Biochemist: The target is an integrase core domain-containing protein from Mucilaginibacter, possibly just one domain of it. Its site is mostly helical, with a stretch of strand, and mixes hydrophobic and charged side chains.

The target sequence is: QLGHIDCHHLSRTIIRGQHRKLYLLCVIDDYSRVAFAEVMEDITALTAMFAAMRCMRMIREKFGIQFEEVIADNGPEFGPANSQNKRNHPFERMLMETGIKRRYIQPYRPQTNGKVERFWRTLKEDLIEEADFDSLEEFEDELVQYLVYYNWERPHQGIGGKKPIDMITLNNKS

The starting minibinder, of 77 residues, is: NKKEKIMEEVKNKLKRLIELAKGNPDAARSLKSLIRLAERIAEYLKENKDEEGEFMALAEAIRAGKLLDRLAREKKQ

The two are predicted to dock like this:
């Protein structure tokens, strides 16, 4: 089971009247496209590690998916592929301790990141571009409601026009 | 409907606990209790085959867990 993990930078104007930098982390199942995402108040390695753990826990607990391998980009929050210190990076150590392999994005294979890029584009179009949020709590509430729509109602071309939840039903058949 | 009112109540309790945590060193105990409540609500919704409600209840538990993790990191410093 393959998962995708990625971070996204938000505009400093995302919350009305505040100029604060916020970020998102998402986890997406490669097969079904079920996803969860969480707001981060910084993009440090520890924050990203904890956010990834919580998102993967949601995917496991709600959808029954335990990843064996994950793709994450080579950013500092996840650690570069060629780092001599990669075993000490919080994200890498978490994956090792949970028995999850990391697949690195290769420079000559740009399509590897297409699923997360599409997720961010869709979230931006469907949730962010038309909204004014009055607080971080409101944004977090609207994000969860968007994810309900995304998982249960949104058709995806890459899975034959099915909704992500339909793919979970197919997996659970005996 | 009833499940939307139940979820709104959990969200309201979480909002109050966030404000209390800013001024109360015992917030970790209250956050752990809220997480257990949200997880019990998720189990109830799962047993009643309310998948979207279960997802929303689990999301509230995660939001509370995020704050609990932040408080634990701040104490280590």

How do they meet?

Structural biologist: Mainly through the binder's third helix. All structures and binding outcomes here are computed, and none has been measured.

Biochemist: The first trial is G65T, in helix 3, where glycine only grazes target Arg54. Is that favourable for binding?

Structural biologist: Favourable, by prediction, so it becomes the current lead. Thr65 rests against Arg54, probably supplying surface that glycine lacks, although binder Glu39 also comes near the like-charged target Glu61.

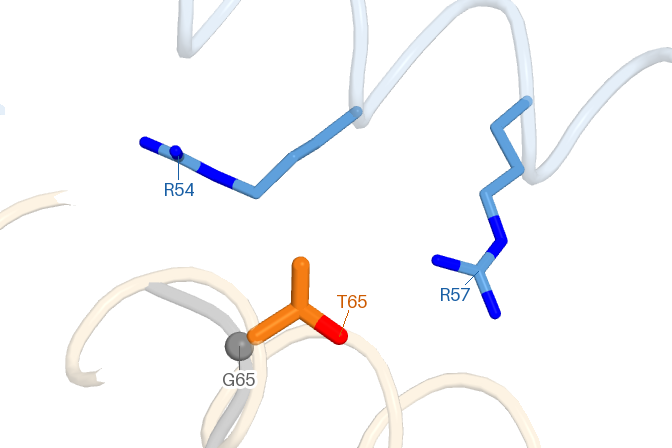
G65T beside target Arg54 and Arg57, with the old side chain gray, the new one orange and target residues blue. Only one of the repeated predictions is pictured each time, with dashes for its possible hydrogen bonds; some don't hold up in repeat predictions, and the text doesn't count them.

Biochemist: In E54I/L58Q/R70L, binder Glu54 gives up a salt bridge to target Lys62, Leu58 starts against target Met58 and Lys62, and Arg70 pairs with target Glu41. Does the change damage binding?

Structural biologist: It does; predicted binding suffers badly, and no reliable pose emerges. Removing salt bridges while making a hydrophobic contact polar could explain it, but the effects can't be separated.

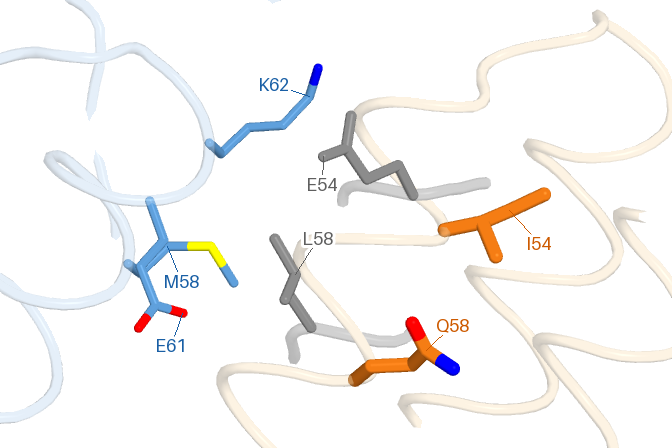
L58Q and E54I laid onto the lead's pose, with target Met58, Glu61 and Lys62.

Biochemist: Does K11R/F55Y/R63K weaken or strengthen the association? Binder Lys11, in helix 1, brushes target Asp141 and Gln145. Phe55 nestles among target Phe36, Met58, Lys62, Phe63, Leu147, Val148 and Trp152, and Arg63 bridges to target Glu140 and Asp141.

Structural biologist: It weakens it in the model. Tyr55 loses target Phe63 and Leu147, Lys63 keeps only the Asp141 bridge, and Arg11 has no lasting contact. The hydroxyl may suit that greasy pocket poorly, and lysine may span neighbouring acids less well than arginine.

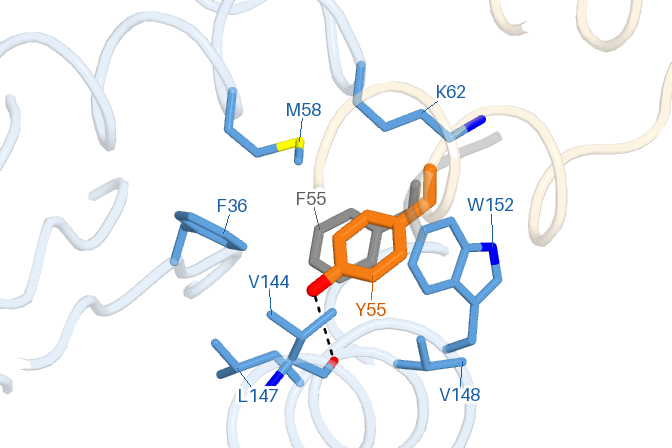
F55Y among target Phe36, Met58, Leu147, Val148 and Trp152.

Biochemist: E52D/F55I/K66R changes that phenylalanine too. Binder Glu52 lies on target Val148 and Trp152, near Glu153. Lys66 touches target Glu38 and Arg54, hydrogen-bonds to the Val39 backbone and pairs with Glu140. Favourable or unfavourable?

Structural biologist: Strongly unfavourable, the prediction says, with no dependable placement. Isoleucine probably can't fill the pocket as a ring does, though the other substitutions may matter: they keep their charges but alter reach.

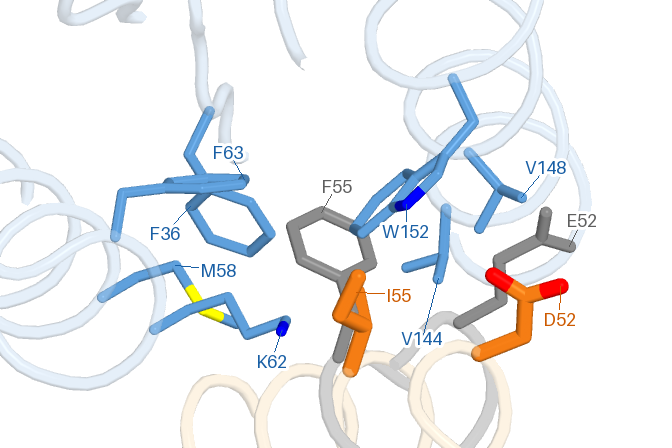
F55I and E52D superimposed on the lead's pose, with target Phe36, Phe63, Val148 and Trp152.

Biochemist: F55V/I62Q/K66N replaces the same phenylalanine and lysine, plus binder Ile62, which leans on target Phe36 and Arg54. Does binding suffer?

Structural biologist: It is predicted to suffer severely, and the binder's position is uncertain. Valine likely leaves the pocket underfilled, while asparagine lacks lysine's length and charge.

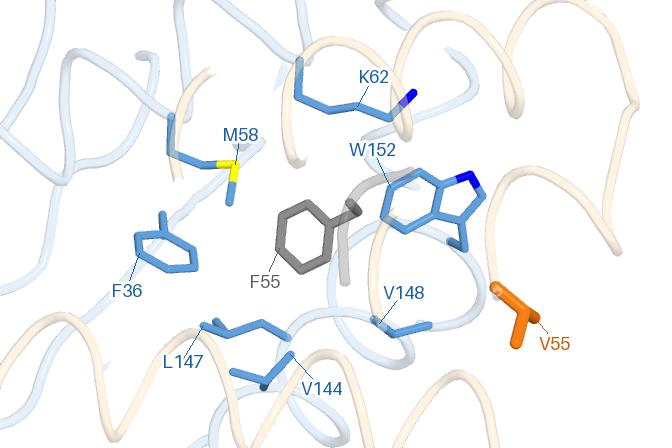
F55V laid onto the lead's pose, with target Phe36, Met58, Leu147 and Trp152.

Biochemist: Take A59P/I62F/D69H. Besides Ile62, it changes binder Ala59, against target Phe36 and Val144, and Asp69, which touches target Phe50 and salt-bridges to Arg54. Weaker or stronger?

Structural biologist: Far weaker, as computed, with no trustworthy contacts to read. Proline may distort helix 3, and phenylalanine may crowd the interface.

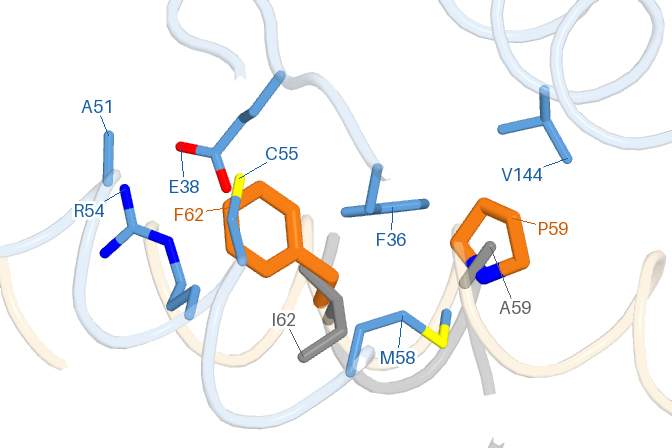
I62F and A59P overlaid on the lead's pose, with target Phe36, Arg54, Met58 and Val144.

Biochemist: Is I62L/R63H/K66L favourable? Along with Ile62, it replaces both binder residues that pair with target Glu140.

Structural biologist: It is predicted to be very unfavourable, and no convincing complex forms. Leucine is uncharged and histidine mostly so, which plausibly leaves target Glu140 and Asp141 without partners.

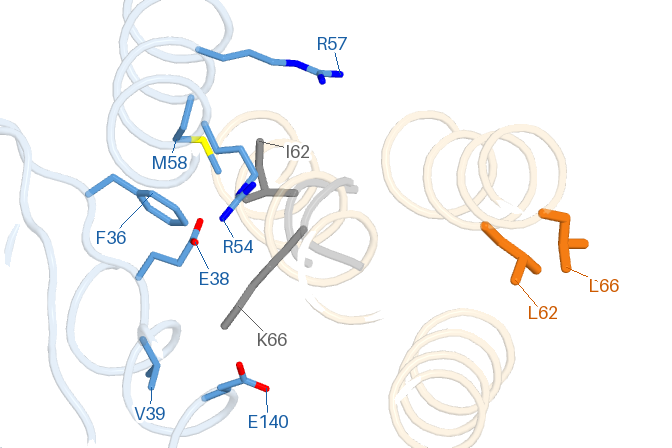
K66L and I62L on the lead's pose, with target Phe36, Glu38, Val39, Arg54 and Glu140.

Biochemist: Does D69Q alone damage binding, given the aspartate's salt bridge to target Arg54?

Structural biologist: It doesn't; predicted binding is stable, and the current lead stays. Gln69 still touches target Phe50 and hydrogen-bonds to Arg54, though binder Thr65 loses its contact there. A neutral polar partner apparently suffices.

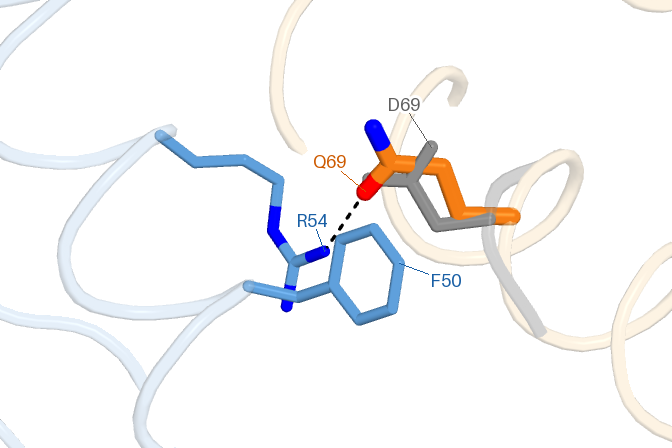
D69Q with target Phe50 and Arg54.

Biochemist: In I35Y/T65F/R73L, binder Ile35, in helix 2, has no persistent target contact. Thr65 meets target Arg54, while Arg73 lies along target Leu46 and Phe50 and hydrogen-bonds to Thr47. Does the association weaken or strengthen?

Structural biologist: It weakens greatly in the prediction, leaving the pose unresolved. A ring may be too bulky at position 65, or tyrosine may disturb the binder's fold, but neither is tested alone.

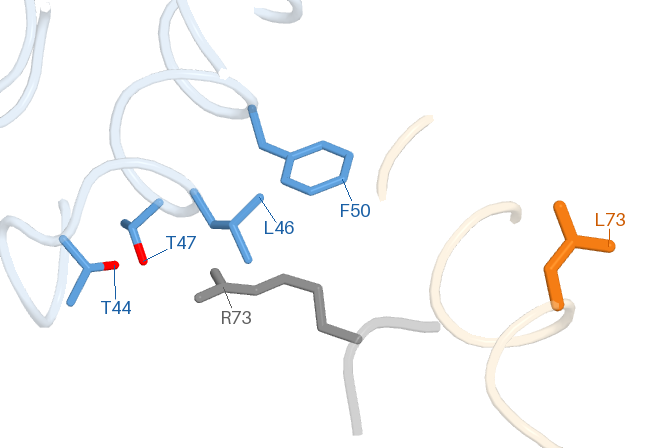
R73L superimposed on the lead's pose, with target Leu46, Thr47 and Phe50.

Biochemist: E51L/E52Q/E54N neutralises the start of helix 3. Binder Glu51 and Glu54 pair with target Lys62, and Glu51 and Glu52 touch target Trp152. Favourable or not?

Structural biologist: Markedly unfavourable in the model, which can't place the binder with confidence. Stripping Lys62 of its acidic partners is a likely cause.

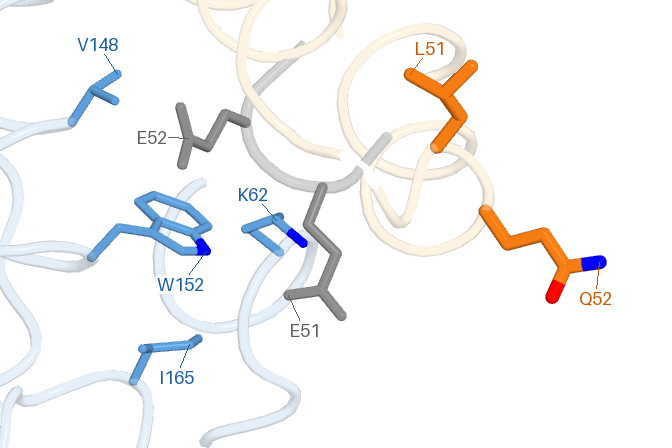
E52Q and E51L laid onto the lead's pose, with target Lys62, Val148 and Trp152.

Biochemist: R63Y/R70M/R73D swaps the binder arginines facing target Glu140 and Asp141, Glu41, and Thr47, respectively. Does that harm binding?

Structural biologist: It does; expected binding falls sharply, without a credible pose. The loss of salt bridges to the target's acids probably contributes.

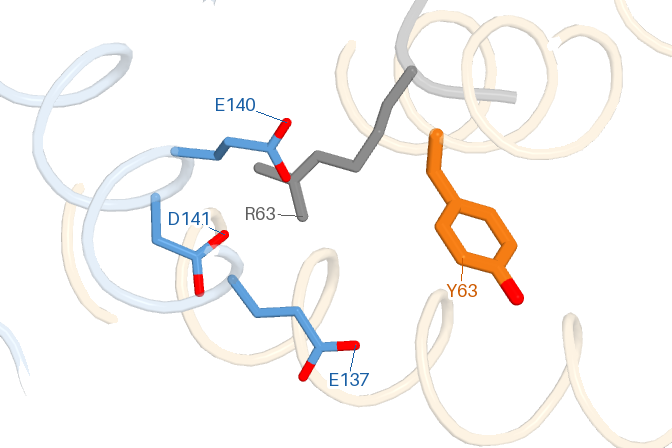
R63Y overlaid on the lead's pose, with target Glu137, Glu140 and Asp141.

Biochemist: And R73W alone, where arginine meets target Leu46, Thr47 and Phe50? Does it weaken or strengthen the association?

Structural biologist: Neither, by prediction, so it isn't kept. Trp73 retains only Leu46, which suggests that the Thr47 hydrogen bond is dispensable.

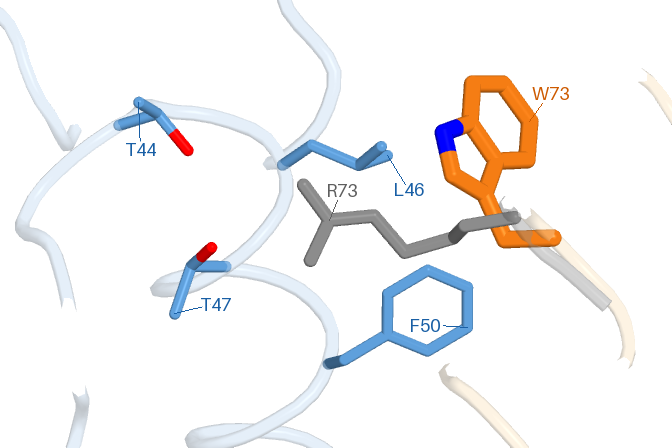
R73W with target Leu46, Thr47 and Phe50.

Biochemist: K15H/L20E/S30P falls in helices 1 and 2. Binder Lys15 just skims target Glu137, and Leu20 and Ser30 have no regular target contact. Is it favourable?

Structural biologist: Favourable, as computed, and these substitutions join G65T in the current lead. His15 still only skims Glu137, and Glu20 and Pro30 pick up no partners, so the contacts don't explain the gain.

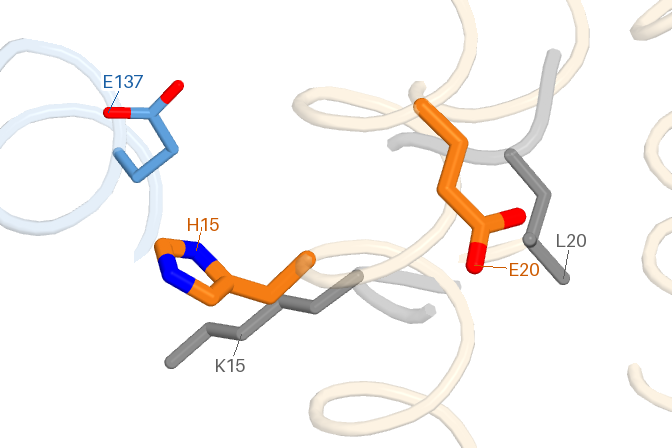
K15H and L20E with target Glu137.

Biochemist: Does E52M/E54W/R73E damage binding? Binder Glu52 lies on target Val148 and Trp152, Glu54 pairs with target Lys62, and Arg73 covers target Leu46 and Phe50.

Structural biologist: It does, heavily, in the prediction, and no clear arrangement appears. Losing the Glu54 salt bridge may matter, since every variant lacking it fares badly, though always alongside other substitutions.

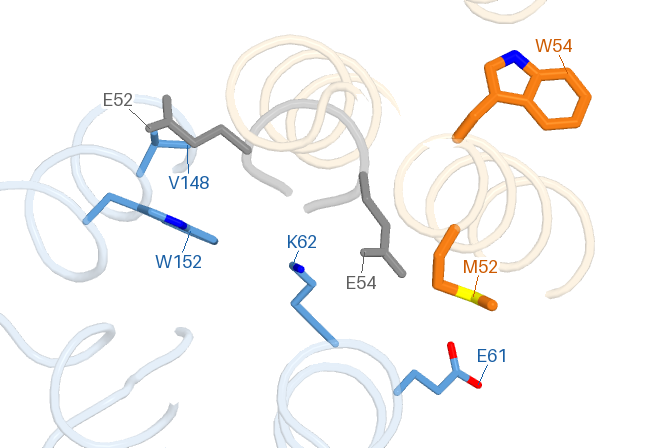
E54W and E52M on the lead's pose, with target Glu61, Lys62, Val148 and Trp152.

Biochemist: K66E reverses the charge of the lysine that reaches target Glu38, Arg54, Glu140 and the Val39 backbone. Stronger or weaker?

Structural biologist: Much weaker, by prediction, and here one substitution is responsible. There is no reliable pose, but glutamate can't donate the backbone hydrogen bond and would presumably be repelled by Glu38 and Glu140.

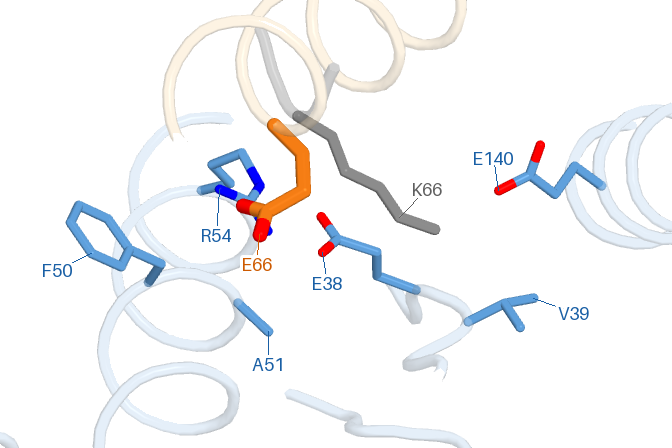
K66E laid onto the lead's pose, with target Glu38, Val39, Arg54 and Glu140.

Biochemist: In E60L/I62S/D69Q, binder Glu60 sits near the like-charged target Asp141, Ile62 leans on target Phe36 and Arg54, and Asp69 meets target Phe50 and Arg54. Favourable or unfavourable?

Structural biologist: Favourable in the model, and it becomes the current lead. Leu60 makes no sustained target contact, Ser62 touches target Met58, and Gln69 keeps Phe50 while hydrogen-bonding to Arg54. Binder Lys11 and Ile18 now reach target Asp141 and Glu137, respectively, while Lys66 loses target Glu38. Since D69Q alone looks neutral in the earlier lead, relief of repulsion at position 60 or a smaller residue at 62 may be helping, but neither is isolated.

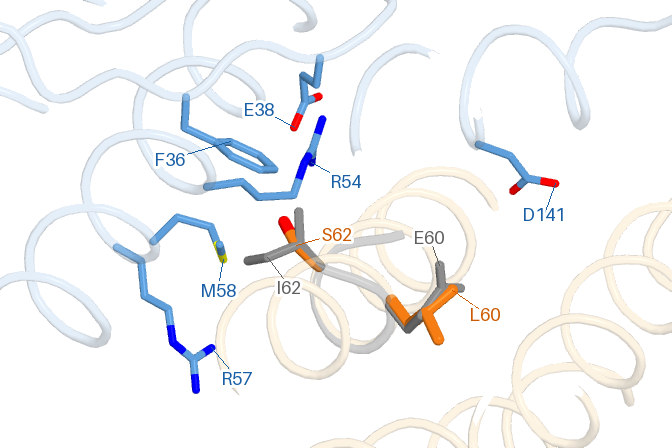
I62S and E60L with target Phe36, Arg54, Met58 and Asp141.

Biochemist: Which design is best overall?

Structural biologist: The one carrying K15H/L20E/S30P/E60L/I62S/G65T/D69Q. It is predicted to bind far better than the start, with a confidently modelled interface.

Its sequence is: NKKEKIMEEVKNKLHRLIEEAKGNPDAARPLKSLIRLAERIAEYLKENKDEEGEFMALALASRATKLLQRLAREKKQ

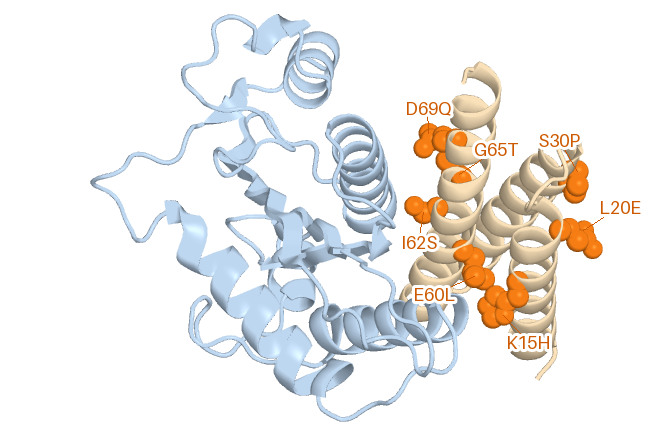
The whole final complex, with the target pale blue, the binder pale orange and side chains that differ from the start as orange spheres.

Biochemist: So what does this target want from a binder?

Structural biologist: The predictions favour a helix with a hydrophobic centre and matched charges on either side. Binder Phe55 fills the pocket around target Phe36, Phe63 and Leu147, with binder Met56, Leu58 and Ala59 packing nearby. Acids at binder positions 51 and 54 pair with target Lys62, while long basic side chains at 63, 66 and 70 meet target Glu140, Asp141 and Glu41. The evidence is most direct for Lys66; the rest comes from contacts and combined substitutions.

Near target Arg54, the predictions prefer threonine to glycine at binder position 65, and accept serine at 62 and glutamine at 69. Position 73 tolerates tryptophan, and dropping the acid at 60 may help. They argue against an acid at 66 and, less directly, against replacing Phe55, putting proline within helix 3 or removing several salt bridges at once.